The target is a bacterial DUF7225 domain-containing protein, possibly just one domain of it, with this sequence: MRVLDEIEEFTKSMPLNYEFSTSWFKNTLSKQYSRSTGSYIPSDYCYNRKNKGINYDKQPHYFLYLGRNRYRYVGKDYVYNGEVEENPRKSLGIL

Its site is mostly strands and loops, where several arginines lie among glutamates and hydrophobic residues.

The starting antibody Fv is: VH: QVQLQESGPGLVKPSETLSLTCTVSGFSVSGYNLHWVRQAPGKGLEWLGVIDDEGKPDYNTPFTSRLTISVDTSKNQFSLKLSSVTAADTAVYYCAREDISSDIHWGQGTLVTVSS VL: EIVLTQSPDFQSVTPKEKVTITCRASQSGKLNVHWYQQKPDQSPKLLIKHVSELVSGIPSRFSGSGSGTDFTLTINSLEAEDAATYYCQQERDDLDTFGQGTKLEIK

Predicted complex (target, then binder):
Amino acid sequence: MRVLDEIEEFTKSMPLNYEFSTSWFKNTLSKQYSRSTGSYIPSDYCYNRKNKGINYDKQPHYFLYLGRNRYRYVGKDYVYNGEVEENPRKSLGIL
Amino acid sequence: QVQLQESGPGLVKPSETLSLTCTVSGFSVSGYNLHWVRQAPGKGLEWLGVIDDEGKPDYNTPFTSRLTISVDTSKNQFSLKLSSVTAADTAVYYCAREDISSDIHWGQGTLVTVSS
Amino acid sequence: EIVLTQSPDFQSVTPKEKVTITCRASQSGKLNVHWYQQKPDQSPKLLIKHVSELVSGIPSRFSGSGSGTDFTLTINSLEAEDAATYYCQQERDDLDTFGQGTKLEIK
């Protein structure tokens, strides 16, 4: 099962507007799907934020970035018309 | 009940390292964004840096060469070390926790004076 | 680095009046701006988060607005207890900065 499929399945159990941290997301999914925590990056699935090296237009969007490793689940059908901010952090393992 | 308490020397000599510890209770340091903020007497707030919920520090640009923020999960503490201090580093130092709902819990602050 | 410039630095105001404090960022962008109140000898208190979201327990006379480089804290009917120093703070990409502060006093 792809990481994308695991994320999609997991988000179906999330209450709308649930707020969470990066560490909670990584640890929770790692335990549930038996994959390393490094596989689960919540900022890859945000409406308002994108990571370098990630194709924003092809990613599913589930979350709003709230700042400093905090996120809100807003669902796949959320209407977002705001700006998409690029994450300035370097991608690990890719220059 | 969430509590944060700064501790450390109130007087530090120029060129030495300022070292502070924030001891927390009512929560685990490993699950939150943890900040250091200072305020020089009669001046505004100055953000120093944060250590995030994954243990990654980020520092305000003027401090990147002098500042270290770290966490000791076994003691439920996080700390600040500021090297090569001058009189300009005299301030009240606050530790703070940023919770998941974006509220901020502050310590009471501790005055550190840099003087010969 | 983003510099936040508040206006005014100081204002003496009459109770019940509307007070507006501005915060201007030196760079445009998607700034996540917060507002704090600090009374003498106290730790700062968060009033407004994410530009316009009122923090639970904060009176509804406080509101926030803005976009781009220009942000505003409004107190719609000033109370005597609102005498304090107010700071804007921006949060972007793990960098935080505070404005220089605005001191409000009651006439």

Residues are numbered sequentially along each chain. All structures and binding effects here come from a model, so experiments might tell a different story. Each design is compared with the reference, the best design so far.

## Heavy-chain N33E

What happens when this CDR-H1 asparagine becomes glutamate? Predicted affinity decreases. The asparagine rests against target R68 and hydrogen-bonds to its backbone. Glutamate is longer and cannot donate a hydrogen bond, which may spoil that fit, though the model cannot place this design reliably.

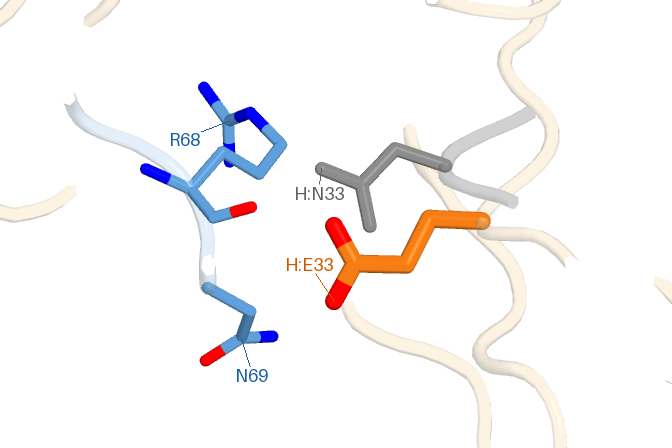
Heavy-chain N33E is laid onto the reference pose by target R68 and N69, with the old side chain gray, the new one orange and target residues blue. Dashes in these pictures mark polar contacts in a single prediction; the description keeps to bonds found in a majority of the models.

## Heavy-chain N33Q

Does glutamine, which keeps the amide, suit the same position? It comes out behind in the prediction. Its contacts are uncertain, but both replacements add a carbon, suggesting that asparagine's short reach suits the backbone of target R68.

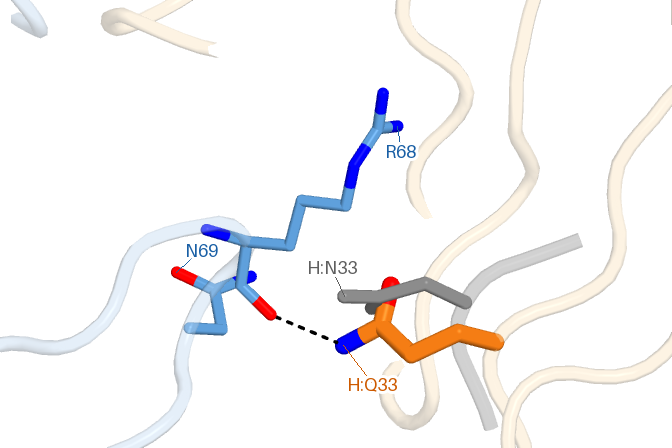
Heavy-chain N33Q is shown with target R68 and N69.

## Heavy-chain E54D

How does a shorter acid fare in CDR-H2? Predicted binding is weaker. The glutamate lies against target T22 and K26. Aspartate keeps the charge but may fall short of them, although no dependable pose confirms this.

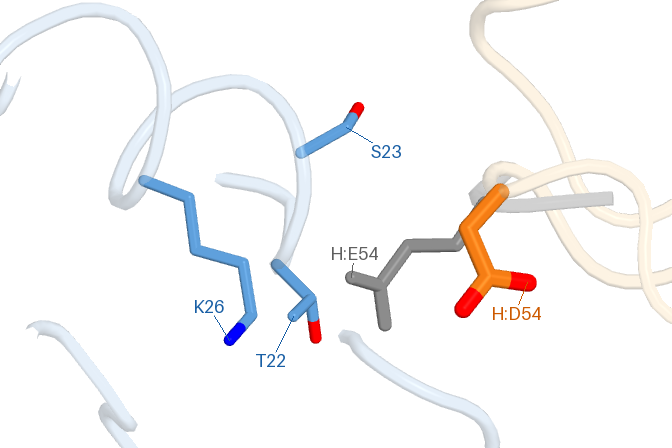
Heavy-chain E54D is overlaid on the reference pose near target T22, S23 and K26.

## Light-chain D93G

What if this CDR-L3 side chain is removed? The substitution is computed to be unfavorable. Although close to the like charge of target E85, the aspartate forms a salt bridge with target R49 and touches P88. Glycine cannot supply that bridge and may loosen the loop, but its placement is unresolved.

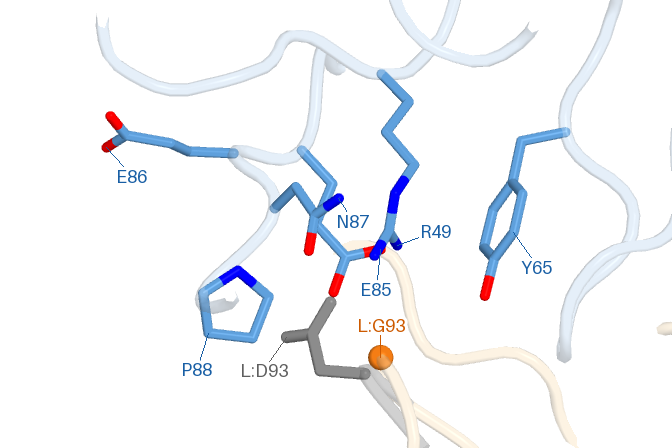
Light-chain D93G is laid onto the reference pose near target R49, E85 and P88.

## Light-chain K30S

What follows from trading a CDR-L1 lysine for serine? Predicted affinity increases, and this design becomes the reference. The lysine only grazes target E83 and E85, forming no salt bridge, and serine just brushes E85.

Elsewhere, heavy-chain D53 settles against target N69 and loses its hydrogen bond to target S21, while heavy-chain E54 and I100 lose their packing with target T22 and R70, respectively. A smaller residue may let the antibody sit differently, but no single contact explains the gain.

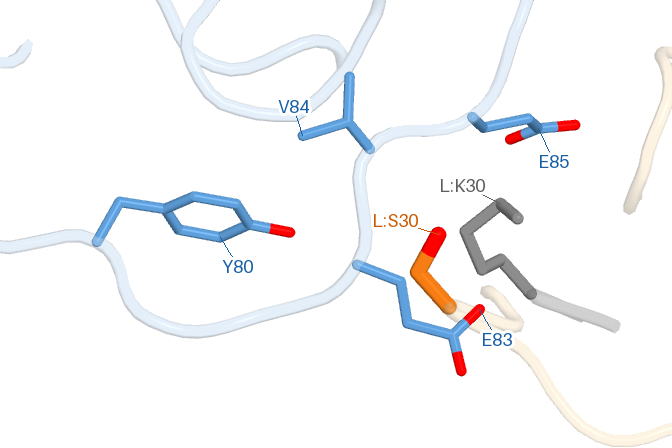
Light-chain K30S is shown with target Y80, E83, V84 and E85.

## Light-chain E53Y

How does tyrosine compare with glutamate in CDR-L2? Predicted binding is much weaker. In the reference, the glutamate forms a salt bridge with target R72. The new pose is uncertain, but replacing a charge partner with a bulky neutral ring plausibly explains the loss.

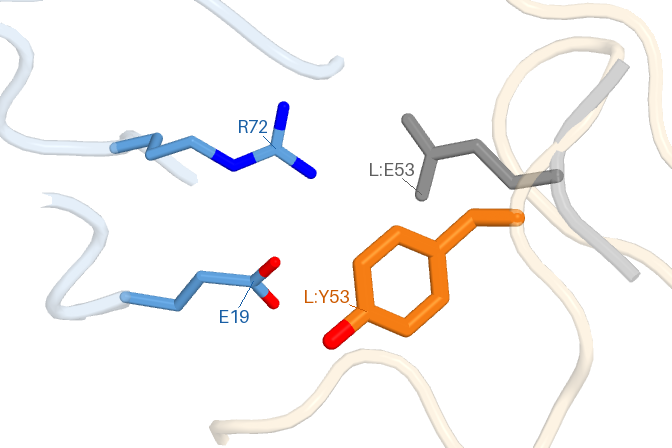
Light-chain E53Y appears beside target E19 and R72.

## Light-chain D93H

Does histidine suit this CDR-L3 position? The design comes out behind in the prediction. In the current reference, the aspartate makes a backbone hydrogen bond with target E85 despite their like charges. Histidine removes that repulsion but yields no trustworthy pose. Together with the glycine result, this suggests that the acid is worth its cost.

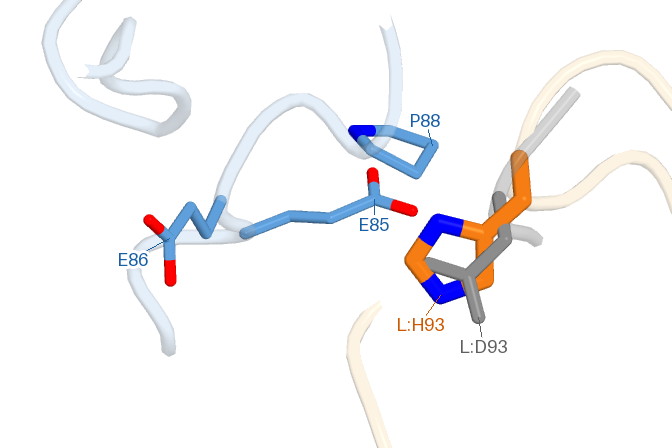
Light-chain D93H is shown with target E85, E86 and P88.

## Heavy-chain E98L + D99G

What happens when neighboring CDR-H3 acids become leucine and glycine? Predicted affinity decreases. Heavy-chain E98 lies against target R70 in a salt bridge, while D99 hardly reaches it. Leucine offers the arginine no polar partner, and glycine adds flexibility. With two changes and no reliable pose, neither can be singled out.

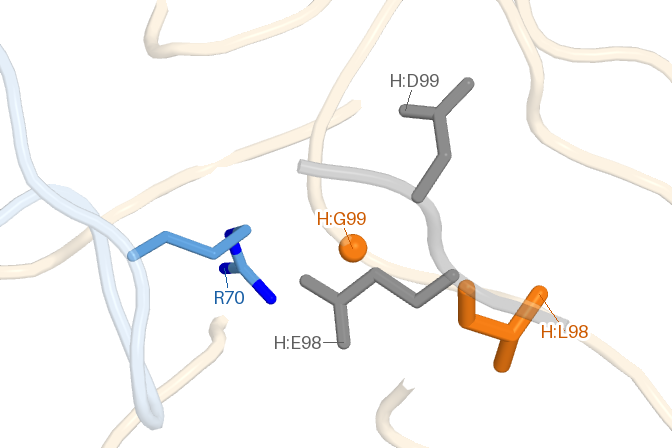
Heavy-chain E98L + D99G is overlaid on the reference pose beside target R70.

## Heavy-chain E98Q

What if that glutamate alone becomes glutamine? Predicted binding is much stronger, and the substitution joins light-chain K30S in the reference. Glutamine stays against target R70, replacing the salt bridge with a hydrogen bond. Heavy-chain D52 loses its packing with target N69, and light-chain D96 its salt bridge with target R68.

These contacts alone do not explain so large a gain. One possibility is that a neutral amide costs less to remove from water while still giving the arginine a polar partner.

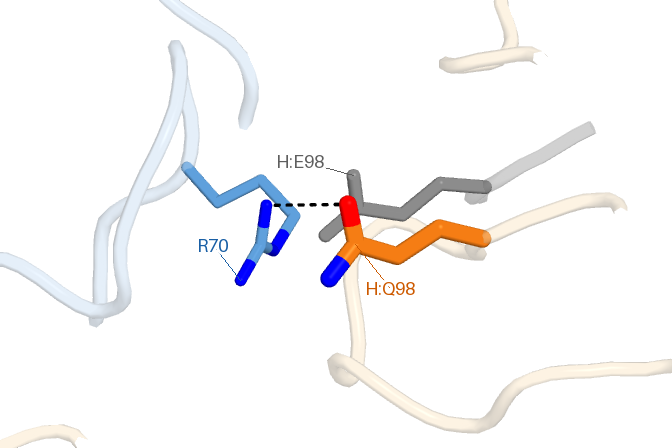
Heavy-chain E98Q appears beside target R70.

## Light-chain H50Y

How does a larger ring fare in CDR-L2? Predicted affinity decreases sharply. Both histidine and tyrosine rest on target L66, and tyrosine adds a hydrogen bond to target R70. Meanwhile, heavy-chain Q98 loses its bond to that arginine, and light-chain D96 regains its bridge to target R68. New polar contacts do not guarantee a better overall fit.

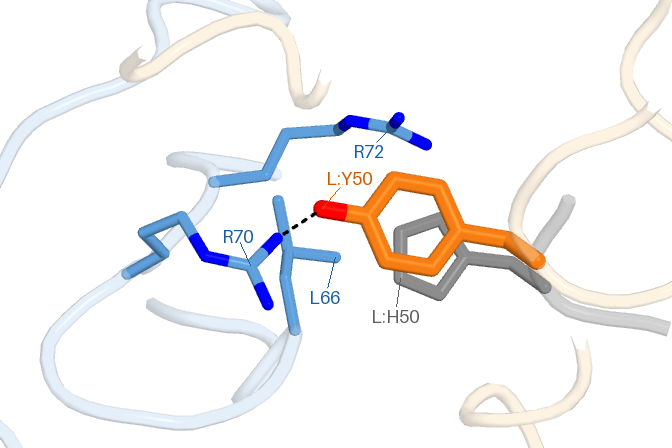
Light-chain H50Y is shown with target L66, R70 and R72.

## Light-chain E91K

What does reversing this CDR-L3 charge do? It is computed to be highly unfavorable. The glutamate forms a salt bridge with target R70. Lysine would probably repel that arginine, although the model settles on no clear arrangement.

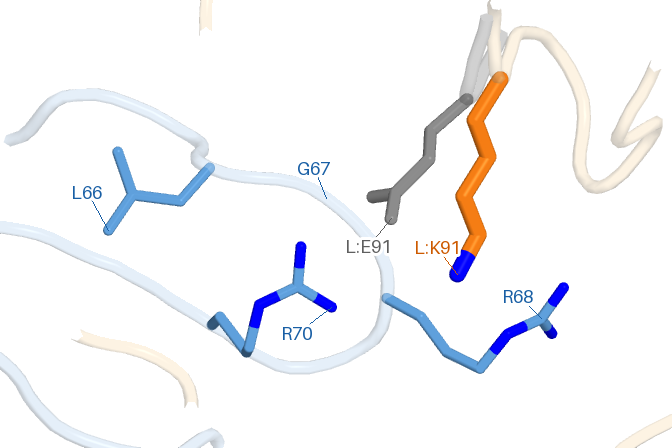
Light-chain E91K is laid onto the reference pose near target L66, G67, R68 and R70.

## Light-chain H50Y + L95V

What if the CDR-L2 tyrosine comes with a smaller side chain in CDR-L3? This design comes out far behind in the prediction. Valine, like leucine, only skims target R68. Tyrosine again keeps the contact with target L66 and bonds to R70. Light-chain N32 gains a hydrogen bond to the backbone of target L66, and light-chain D96 bridges to target R68.

Heavy-chain Q98 keeps its hydrogen bond this time, so losing it cannot explain both tyrosine results. The ring's bulk may be the shared problem.

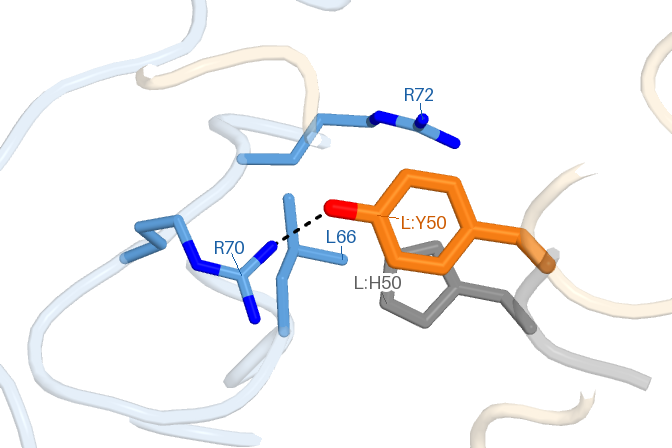
Light-chain H50Y appears with target L66, R70 and R72.

## Heavy-chain D99G

How does this CDR-H3 glycine fare as a single substitution? Predicted binding is far weaker. Neither aspartate nor glycine has much contact with target R70, yet neighboring heavy-chain Q98 loses its hydrogen bond to it, while light-chain D96 regains its bridge to target R68. The aspartate may work indirectly, by holding the loop in shape.

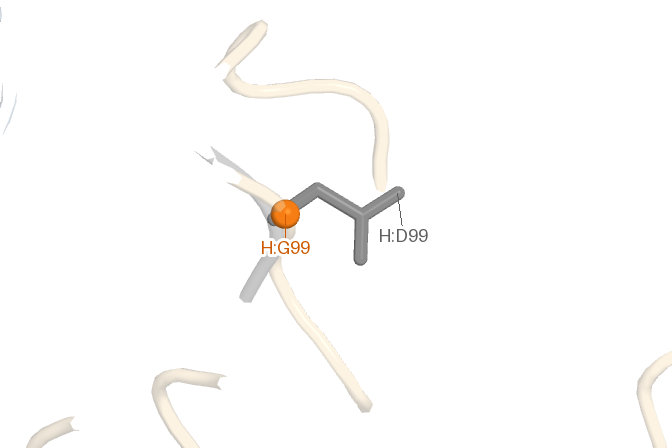
Heavy-chain D99G is shown with no target residue close enough to draw.

## Light-chain G29S + D94P

What comes of pairing serine in CDR-L1 with proline in CDR-L3? Predicted affinity increases, and both substitutions enter the reference. Where glycine only grazes target E83 and E85, serine hydrogen-bonds to E85. Adjacent light-chain S30 gains packing against target N48 and E83, plus a backbone hydrogen bond with E85.

Proline gives up aspartate's hydrogen bond to target Y65 but preserves the backbone bond with R68. Both substitutions may steady their loops, though their contributions cannot be separated.

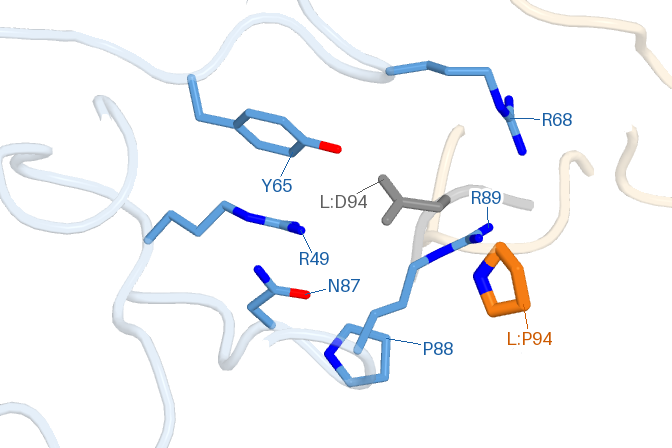
Light-chain D94P is shown among target R49, Y65, R68 and R89.

## Light-chain L95F

Does an aromatic ring at this CDR-L3 position make a difference? Predicted affinity is essentially unchanged, so the reference keeps leucine. Both side chains scarcely meet target R68, which suggests that extra bulk has little to engage.

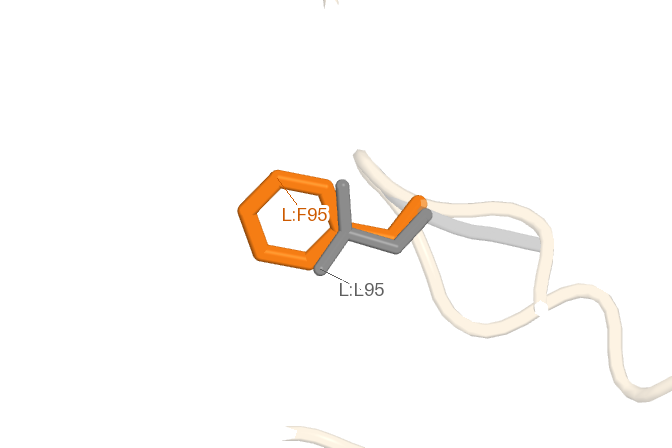
Light-chain L95F appears with no target residue near enough to draw.

## Heavy-chain S101A + light-chain S30R

What happens with alanine in CDR-H3 and arginine in CDR-L1? The pair is computed to be strongly unfavorable. Heavy-chain residue 101 only brushes target E19 either way. Light-chain S30 hydrogen-bonds to target N48 and E85 and nestles against both and E83, whereas arginine merely leans on E85.

Light-chain S29 also loses its bond to target E85, and heavy-chain D52 its packing with target R68, while light-chain D93 gains a hydrogen bond to target Y65. Arginine may be too large despite its complementary charge, but neither substitution is tested alone.

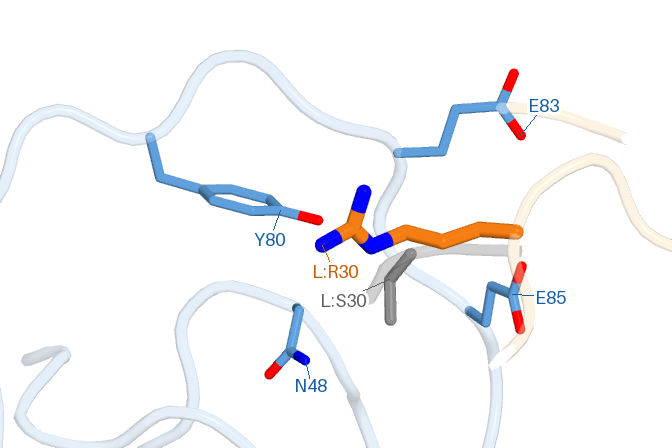
Light-chain S30R is shown with target N48, Y80, E83 and E85.

## What this target wants

The best design carries heavy-chain E98Q and light-chain G29S + K30S + D94P, and its predicted binding is much stronger than the starting design's: VH: QVQLQESGPGLVKPSETLSLTCTVSGFSVSGYNLHWVRQAPGKGLEWLGVIDDEGKPDYNTPFTSRLTISVDTSKNQFSLKLSSVTAADTAVYYCARQDISSDIHWGQGTLVTVSS VL: EIVLTQSPDFQSVTPKEKVTITCRASQSSSLNVHWYQQKPDQSPKLLIKHVSELVSGIPSRFSGSGSGTDFTLTINSLEAEDAATYYCQQERDPLDTFGQGTKLEIK

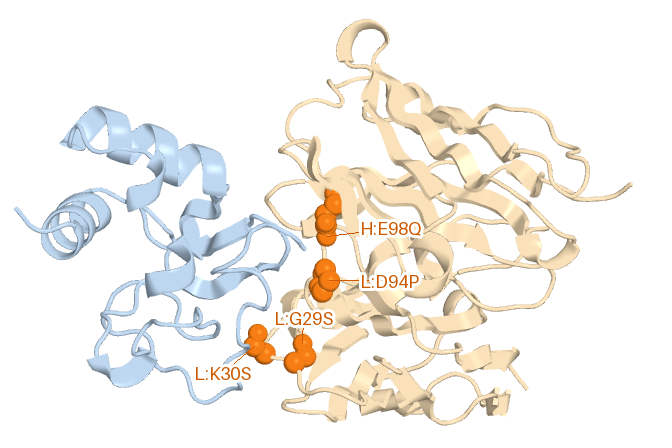
The final complex shows the target in pale blue and the binder in pale orange, with side chains that differ from the start as orange spheres.

The predictions favor acids facing the target's arginines: light-chain E53 for target R72, light-chain E91 for target R70, and light-chain D93 for target R49 and R89. Heavy-chain D58 and light-chain D96 also bridge to target R68, though neither is varied. At heavy-chain 98, however, neutral glutamine is preferred beside target R70.

Near target N48 and E85, the predictions favor small hydrogen-bonding residues, with serines at light-chain 29 and 30, alongside proline at light-chain 94. They also favor keeping heavy-chain N33 against target R68, light-chain H50 against target L66, and heavy-chain E54 and D99. They disfavor glycine at heavy-chain 99 or light-chain 93, tyrosine at light-chain 50 or 53, lysine at light-chain 91, and longer side chains where a short polar one already fits.